# Heavy-chain variants of an antibody against a Rhodococcus monooxygenase

The target is an antibiotic biosynthesis monooxygenase from Rhodococcus.

Target sequence: MKYIRLNGRMTFEPKHFEEVAKICHINAEDARQHPGLLEYSFWANAAKDTIYIHEHYADNDALINHLNNMNSGAVTRLLELVTLGTMECAAEDCPETRAALEAFGSPVNYYTPLARR

Starting antibody Fv, numbered sequentially along each chain: VH: EVQLVESGGGLVQPGGSLRLSCAASGFLLIYAAMNWVRQAPGKGLEWVGEIEDKKGGGTTHYAESVKGRFTISRDDSKNSLYLQMNSLKTEDTAVYYCARIDNYDIKTGYSFDKTSPWGQGTTVTVSS VL: DIVMTQTPLSLSVTPGQPASISCKSSQSLVYSNGNTLLNWVLQKPGQSPQRLIYEASNRSSGVPDRFSGSGSGTDFTLKISRVEAEDVGVYYCMQTLEGPTFGQGTKLEIK

Backbone model:
Amino acid sequence: MKYIRLNGRMTFEPKHFEEVAKICHINAEDARQHPGLLEYSFWANAAKDTIYIHEHYADNDALINHLNNMNSGAVTRLLELVTLGTMECAAEDCPETRAALEAFGSPVNYYTPLARR
Amino acid sequence: EVQLVESGGGLVQPGGSLRLSCAASGFLLIYAAMNWVRQAPGKGLEWVGEIEDKKGGGTTHYAESVKGRFTISRDDSKNSLYLQMNSLKTEDTAVYYCARIDNYDIKTGYSFDKTSPWGQGTTVTVSS
Amino acid sequence: DIVMTQTPLSLSVTPGQPASISCKSSQSLVYSNGNTLLNWVLQKPGQSPQRLIYEASNRSSGVPDRFSGSGSGTDFTLKISRVEAEDVGVYYCMQTLEGPTFGQGTKLEIK
């Protein structure tokens, strides 16, 4: 199994929370149509200035498909409202996946398998 | 801040070629449908063509007046849009704008594009 | 092609008075989800175009509330409740149901 896990954060001014949350809901609902996407969830902090993002993909093809089929209007608007933090990518190394993630434009830290049950 | 900056305009003879560039900042071009619009001296706005976003496969569409002569492309690594103009005619003389014209999200009914940015334009003059 | 027809093509208004511009499309601009893909764009003298109204009636960010759009289907109106000197320029309606097309433009001047 070549699961890919991504974890990230978005930070933004609290006055934008309502719009950011709406976009997150739209993105989550749209992603239901993306095969091999096992988790795609958004988690708000109490201050409503940060959203933590969990992503879990069955394989590299699922990740690449998600990136190629994102809701473009939603992504464009979201990036106008938020600052993306560094993404933490836990996966086997794949140059195509690495290239796709880096083209998205936020920094990525890569971690390869060490141990798992 | 969202910005679009065009460059590459100039004077060229009929039959010549010119390549315009549009540098985007504040958003990712791969997630936006982008357009070229021109305005001949003393005239109104005329759409030239578009390139679809990544989900649309980067498909291009052109106004009939420029089909076969103009090509739109982008370089995602440079966040830049291009217009290659070949076989130029005097009627192609205009100010050329790149623009993110409001792309409506058809699935959700939500309009995401609150700004709809246009560049400042670059002037192309085609004369002998 | 969707043809956009504006009236009037020129408008001269006393400051503080209202102004109204009409736009008619050759076919319905209502998309299958019910939204109307009609925009109003202003080009001030010496400047690039800027969007004022999207989806027939929604103001873009930073656009004063004296601008309002209305209409449905094929008939649309842009209204300015009180014209100010900074409102001079050429107003275009623009459809985005397919590759964008523009009306001829309405030049607004101050008397």

All structures and changes in binding described here come from computation, and none has been measured.

## Trial 1: heavy Lys54Ser

Heavy Lys54, in CDR-H2, rests against target Asn68 and hydrogen-bonds to it. With serine there, the variant scores below the start, which remains the working design. No reliable pose emerges, but serine may be too small to replace the packing of lysine's carbon chain.

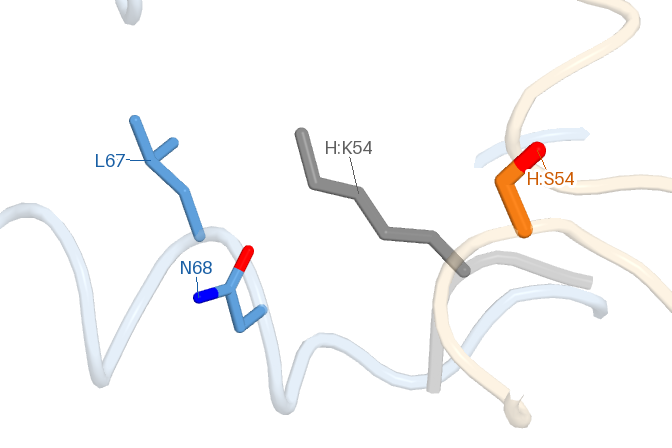
Heavy Lys54Ser near target Leu67 and Asn68, with the old side chain gray, the new one orange and target residues blue. Each close-up shows one of several predicted models, with close polar atoms joined by dashes; a bond that most other predictions lack is treated as absent in the text.

## Trial 2: heavy Phe27Lys

In CDR-H1, heavy Phe27 only grazes target Thr76. Lysine scores below the working design and leaves the binding pose uncertain. So faint a contact explains little; the ring may instead support the loop's own fold.

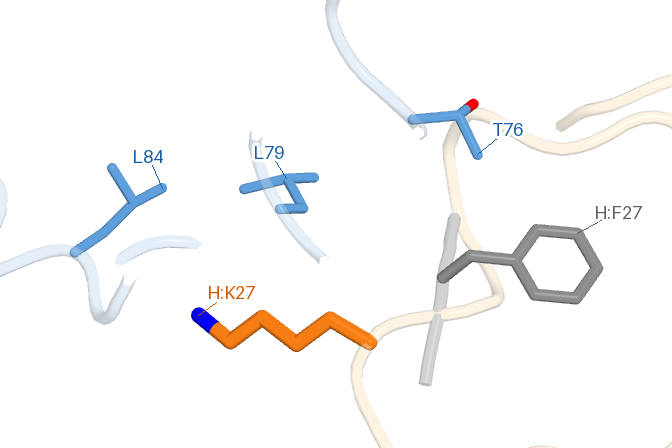
Heavy Phe27Lys with target Thr76, Leu79 and Leu84.

## Trial 3: heavy Tyr31Ala, Arg100His, Asp105Asn and Phe112Pro

Heavy Tyr31, in CDR-H1, sits among target Met70, Ser72, Val75 and Phe104 and hydrogen-bonds to the target Leu67 backbone. In CDR-H3, heavy Arg100 forms a salt bridge with target Glu80, heavy Asp105 hydrogen-bonds to target Asn71, and heavy Phe112 covers target Ile23, Ile26, Gly73, Ala74 and Arg77.

The combination scores below the working design and cannot be placed reliably. Losing aromatic packing and a charge pair is a plausible cause, though no single mutation can be blamed.

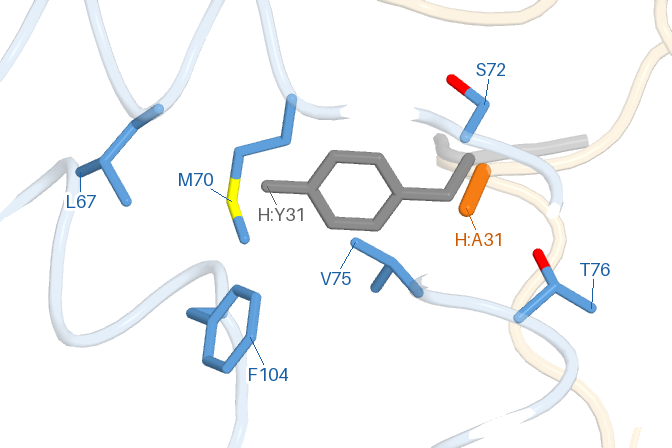
Heavy Tyr31Ala, overlaid on the earlier pose, with target Leu67, Met70, Val75 and Phe104.

## Trial 4: heavy Lys54Val

Valine replaces the heavy Lys54 that packs and hydrogen-bonds with target Asn68. This variant scores above the working design and takes its place. Valine keeps the packing without the hydrogen bond. Alongside the serine result, this suggests that nonpolar bulk matters more here than a polar group.

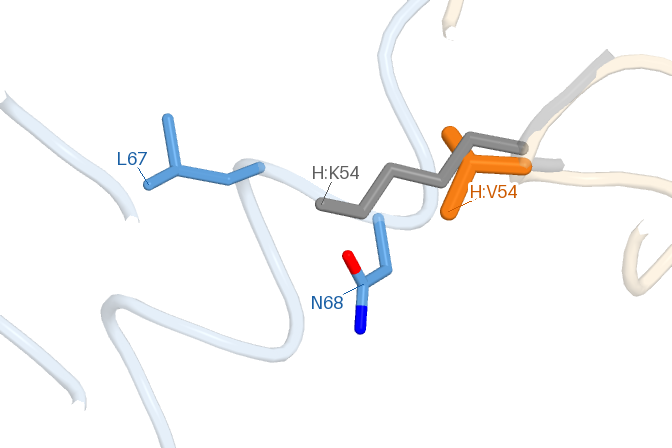
Heavy Lys54Val beside target Leu67 and Asn68.

## Trial 5: heavy Asp53Gly

Heavy Asp53, in CDR-H2, touches target Ser72 and hydrogen-bonds to it. Glycine scores far below the working design, with no dependable pose. Removing the carboxylate probably costs the serine a partner, and glycine may also loosen the loop.

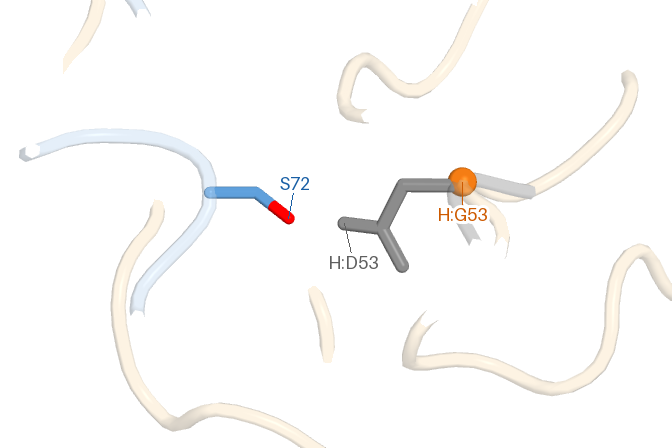
Heavy Asp53Gly, overlaid on the earlier pose, with target Ser72.

## Trial 6: heavy Ile106Asp

Heavy Ile106, in CDR-H3, has no lasting contact with the target. Aspartate scores above the working design and is carried forward. It makes no steady contact in this model either, so contacts do not explain the gain. A charged group may simply suit an exposed loop position better.

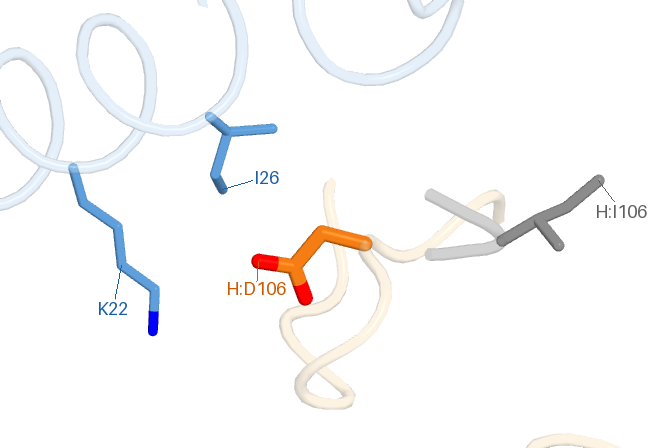
Heavy Ile106Asp near target Lys22 and Ile26, with the old binder overlaid on the new pose.

## Trial 7: heavy Asp105Tyr

In the working design, heavy Asp105 just brushes target Asn71. The tyrosine variant scores above it and becomes the new working design. The Tyr105 backbone hydrogen-bonds to target Asn71, heavy Tyr104 settles onto target Ser72 and Gly73, and heavy Arg100 reaches target Thr76. A backbone hydrogen bond between heavy Lys55 and target Asn68 is lost. Since the new ring has no clear target partner, the benefit probably comes from reseating CDR-H3.

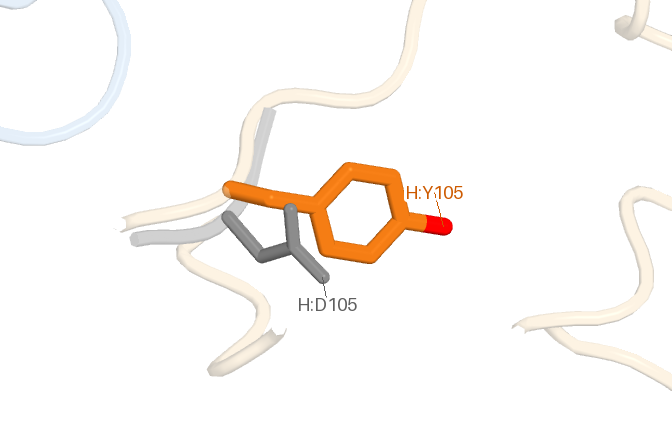
Heavy Asp105Tyr, with no target residue close enough to draw.

## Trial 8: heavy Lys55Leu

Heavy Lys55, in CDR-H2, lies against target Asn69. Leucine here scores far below the working design, and its pose is unresolved. A branched hydrophobic group may fit this polar spot less well than a flexible, charged one, despite the result with valine next door.

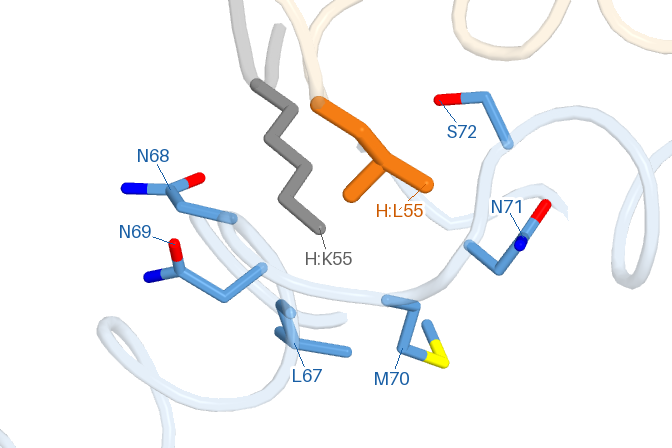
Heavy Lys55Leu, overlaid on the earlier pose, with target Leu67 through Ser72.

## Trial 9: heavy Asp106Gly

Heavy Asp106 by now leans on target Ile26. Changed to glycine, it gives a variant that scores far below the working design. The position loses its contact, heavy Tyr104 leaves target Ser72, and heavy Tyr105 no longer hydrogen-bonds to target Asn71. These neighboring losses suggest that added flexibility unsettles this stretch of CDR-H3.

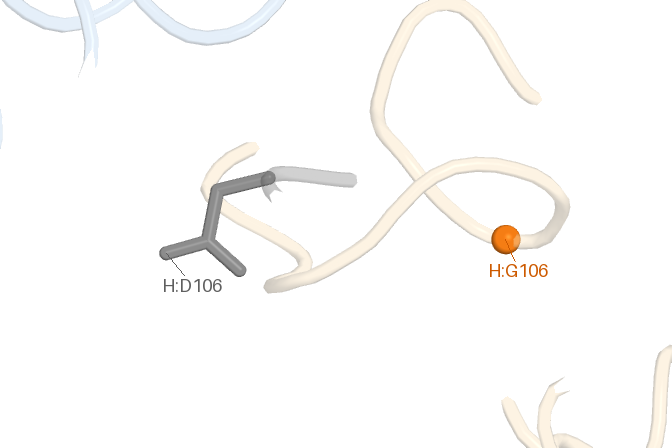
Heavy Asp106Gly, with the old binder overlaid on the new pose and no target residue near enough to draw.

## Trial 10: heavy Tyr31Phe, Lys55Ser, Tyr104Phe and Asp106Ile

Heavy Tyr31 packs around target Met70 and hydrogen-bonds to the target Leu67 backbone. Heavy Lys55 meets target Asn69, heavy Tyr104 covers target Ser72 and Gly73, and heavy Asp106 touches target Ile26.

Together the mutations score far below the working design and yield no trustworthy pose. The missing tyrosine hydroxyls, the loss of lysine and the reversal of trial 6 could each contribute.

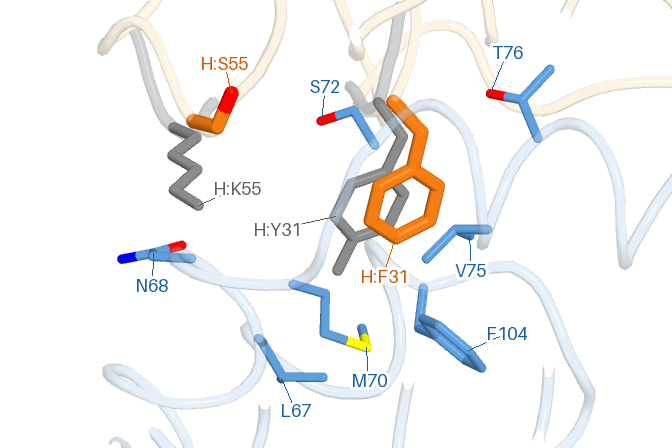
Heavy Tyr31Phe and Lys55Ser, overlaid on the earlier pose, with target Leu67, Asn68, Met70 and Ser72.

## Trial 11: heavy Tyr110Leu

Heavy Tyr110, in CDR-H3, rests on target Lys22. The leucine variant scores below the working design. Leucine only skims target Ile26 and Asn71, while heavy Asp53 and Tyr104 lose their packing around target Ser72. Heavy Asp113 and Lys114 gain contacts, apparently without compensating. A broad ring probably suits the long carbon chain of target Lys22 better.

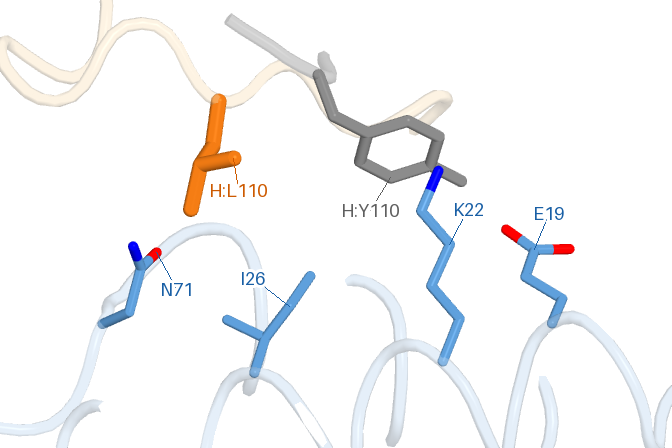
Heavy Tyr110Leu with target Glu19, Lys22, Ile26 and Asn71.

## Trial 12: heavy Leu28Met

In CDR-H1, heavy Leu28 fits against a hydrophobic patch formed by target Leu79 and Phe104. Methionine scores below the working design. It keeps target Leu79 but loses target Phe104, and heavy Asp53 stops packing against target Ser72, although heavy Asp113 and Lys114 again gain contacts. Leucine's branched shape seems to span the patch better.

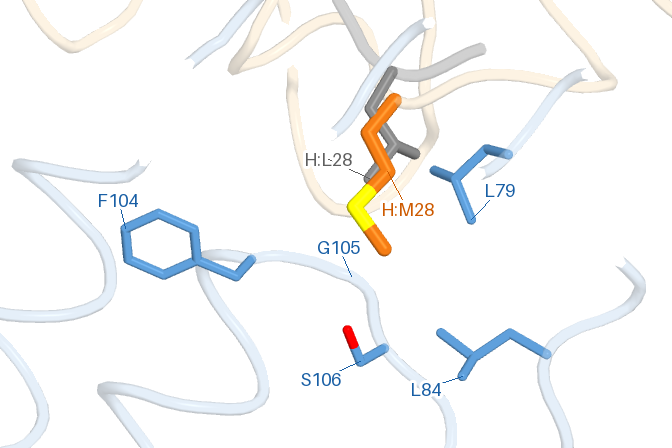
Heavy Leu28Met with target Leu79, Leu84 and Phe104.

## Trial 13: heavy Leu29Val, Ile30Arg, Ala33Tyr and Lys114Leu

In CDR-H1, heavy Leu29 and Ala33 have no consistent target contact, and heavy Ile30 scarcely reaches target Ala103. Heavy Lys114, in CDR-H3, lies against target Arg77.

This set scores above the working design, and all four mutations are kept. Heavy Arg30 hydrogen-bonds to target Asn68, and heavy Leu114 packs against target Thr76 and Arg77, while heavy Val29 and Tyr33 remain without steady partners. The backbones of heavy Asp113 and Thr115 gain hydrogen bonds to target Arg77 and Glu80, respectively. Packing is lost between heavy Val2 and target Glu80, and between heavy Arg100 and target Thr76. The new hydrogen bonds may help, as may removing a positive charge beside target Arg77, but no mutation is tested alone.

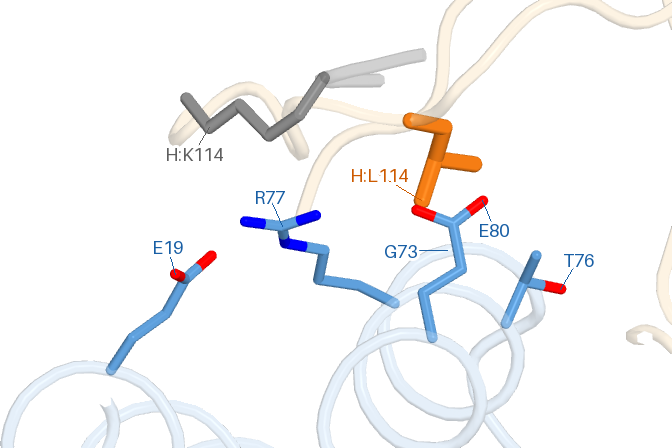
Heavy Lys114Leu with target Gly73, Thr76, Arg77 and Glu80.

## Trial 14: heavy Tyr31Glu

Heavy Tyr31 still hydrogen-bonds to the target Leu67 backbone and nestles among target Met70, Ser72, Val75 and Phe104. With glutamate, the variant scores far below the working design. Glutamate hydrogen-bonds to target Ser72 and still touches target Val75, but gives up target Leu67, Met70, Thr76 and Phe104. Heavy Asp53 and Val54 also lose packing. A carboxylate is probably a poor substitute for a ring in this largely nonpolar site.

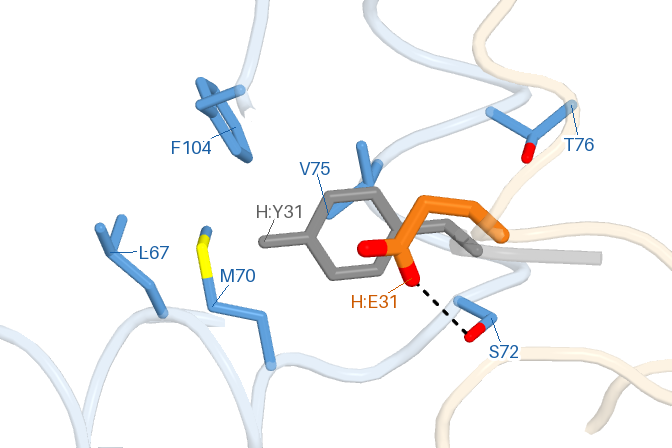
Heavy Tyr31Glu with target Leu67, Met70, Ser72, Val75 and Phe104.

## Trial 15: heavy Tyr31Phe, Lys107Gly, Asp113Glu and Thr115Glu

Heavy Tyr31 offers its hydroxyl to the target Leu67 backbone. In CDR-H3, heavy Lys107 lightly touches target Glu29 and Asp30, the heavy Asp113 backbone hydrogen-bonds to target Arg77, and heavy Thr115 hydrogen-bonds to target Glu80 through both backbone and side chain.

The variant scores far below the working design. Heavy Phe31 keeps the ring's packing but lacks the hydroxyl bond, heavy Gly107 loses contact, and heavy Glu113 merely grazes target Arg77 and Glu80. Heavy Glu115 keeps its backbone bond but puts a negative charge beside target Glu80. Heavy Tyr104, Tyr105 and Asp106 also shed contacts. Repulsion, lost hydrogen bonds and a looser loop are all plausible causes that this trial cannot separate.

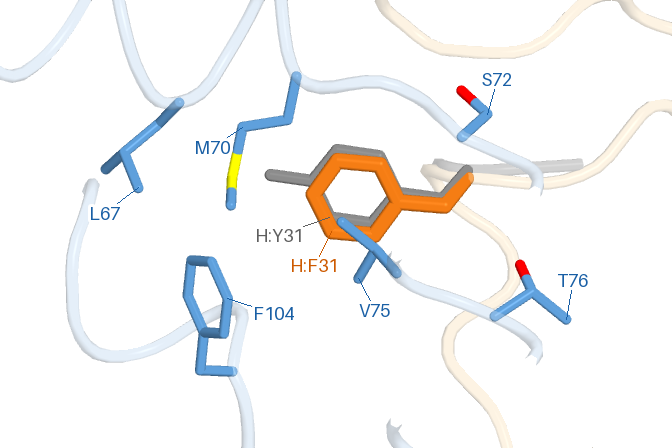
Heavy Tyr31Phe with target Leu67, Met70, Ser72, Val75 and Phe104.

## The final design

The best design is that of trial 13, which scores far above the start and has a confidently predicted interface. It carries heavy Leu29Val, Ile30Arg, Ala33Tyr, Lys54Val, Asp105Tyr, Ile106Asp and Lys114Leu, with the light chain unchanged.

Final sequence: VH: EVQLVESGGGLVQPGGSLRLSCAASGFLVRYAYMNWVRQAPGKGLEWVGEIEDVKGGGTTHYAESVKGRFTISRDDSKNSLYLQMNSLKTEDTAVYYCARIDNYYDKTGYSFDLTSPWGQGTTVTVSS VL: DIVMTQTPLSLSVTPGQPASISCKSSQSLVYSNGNTLLNWVLQKPGQSPQRLIYEASNRSSGVPDRFSGSGSGTDFTLKISRVEAEDVGVYYCMQTLEGPTFGQGTKLEIK

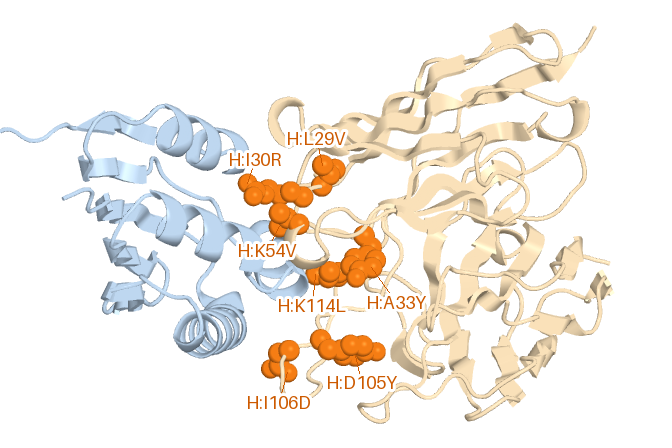
The whole final complex, with the target pale blue, the binder pale orange and side chains that differ from the start as orange spheres.

## What this target wants from a binder

The predictions favor heavy-chain loops laid across a mostly helical surface. In CDR-H1, they favor branched Leu28 on target Leu79 and Phe104, and heavy Tyr31, whose ring covers nonpolar residues while its hydroxyl reaches the target Leu67 backbone. In CDR-H2, they favor hydrogen-bonding Asp53 at target Ser72, compact nonpolar Val54 at target Asn68, and long, charged Lys55 at target Asn69.

In CDR-H3, the preferred residues are aromatic Tyr110 against target Lys22, and heavy Tyr105 and Asp106, which probably shape the loop. The best model also uses heavy Tyr104 and Phe112 for aromatic packing, heavy Arg30 at target Asn68, heavy Leu114 beside target Arg77, and heavy Arg100 and Thr115 as polar partners for target Glu80. These last positions are varied only in combination, so their individual value is less certain.

The predictions argue against glycine at heavy 53 or 106, serine at heavy 54, leucine at heavy 55, and replacing the rings at heavy 27, 31 or 110. More tentatively, they disfavor an acidic side chain next to target Glu80.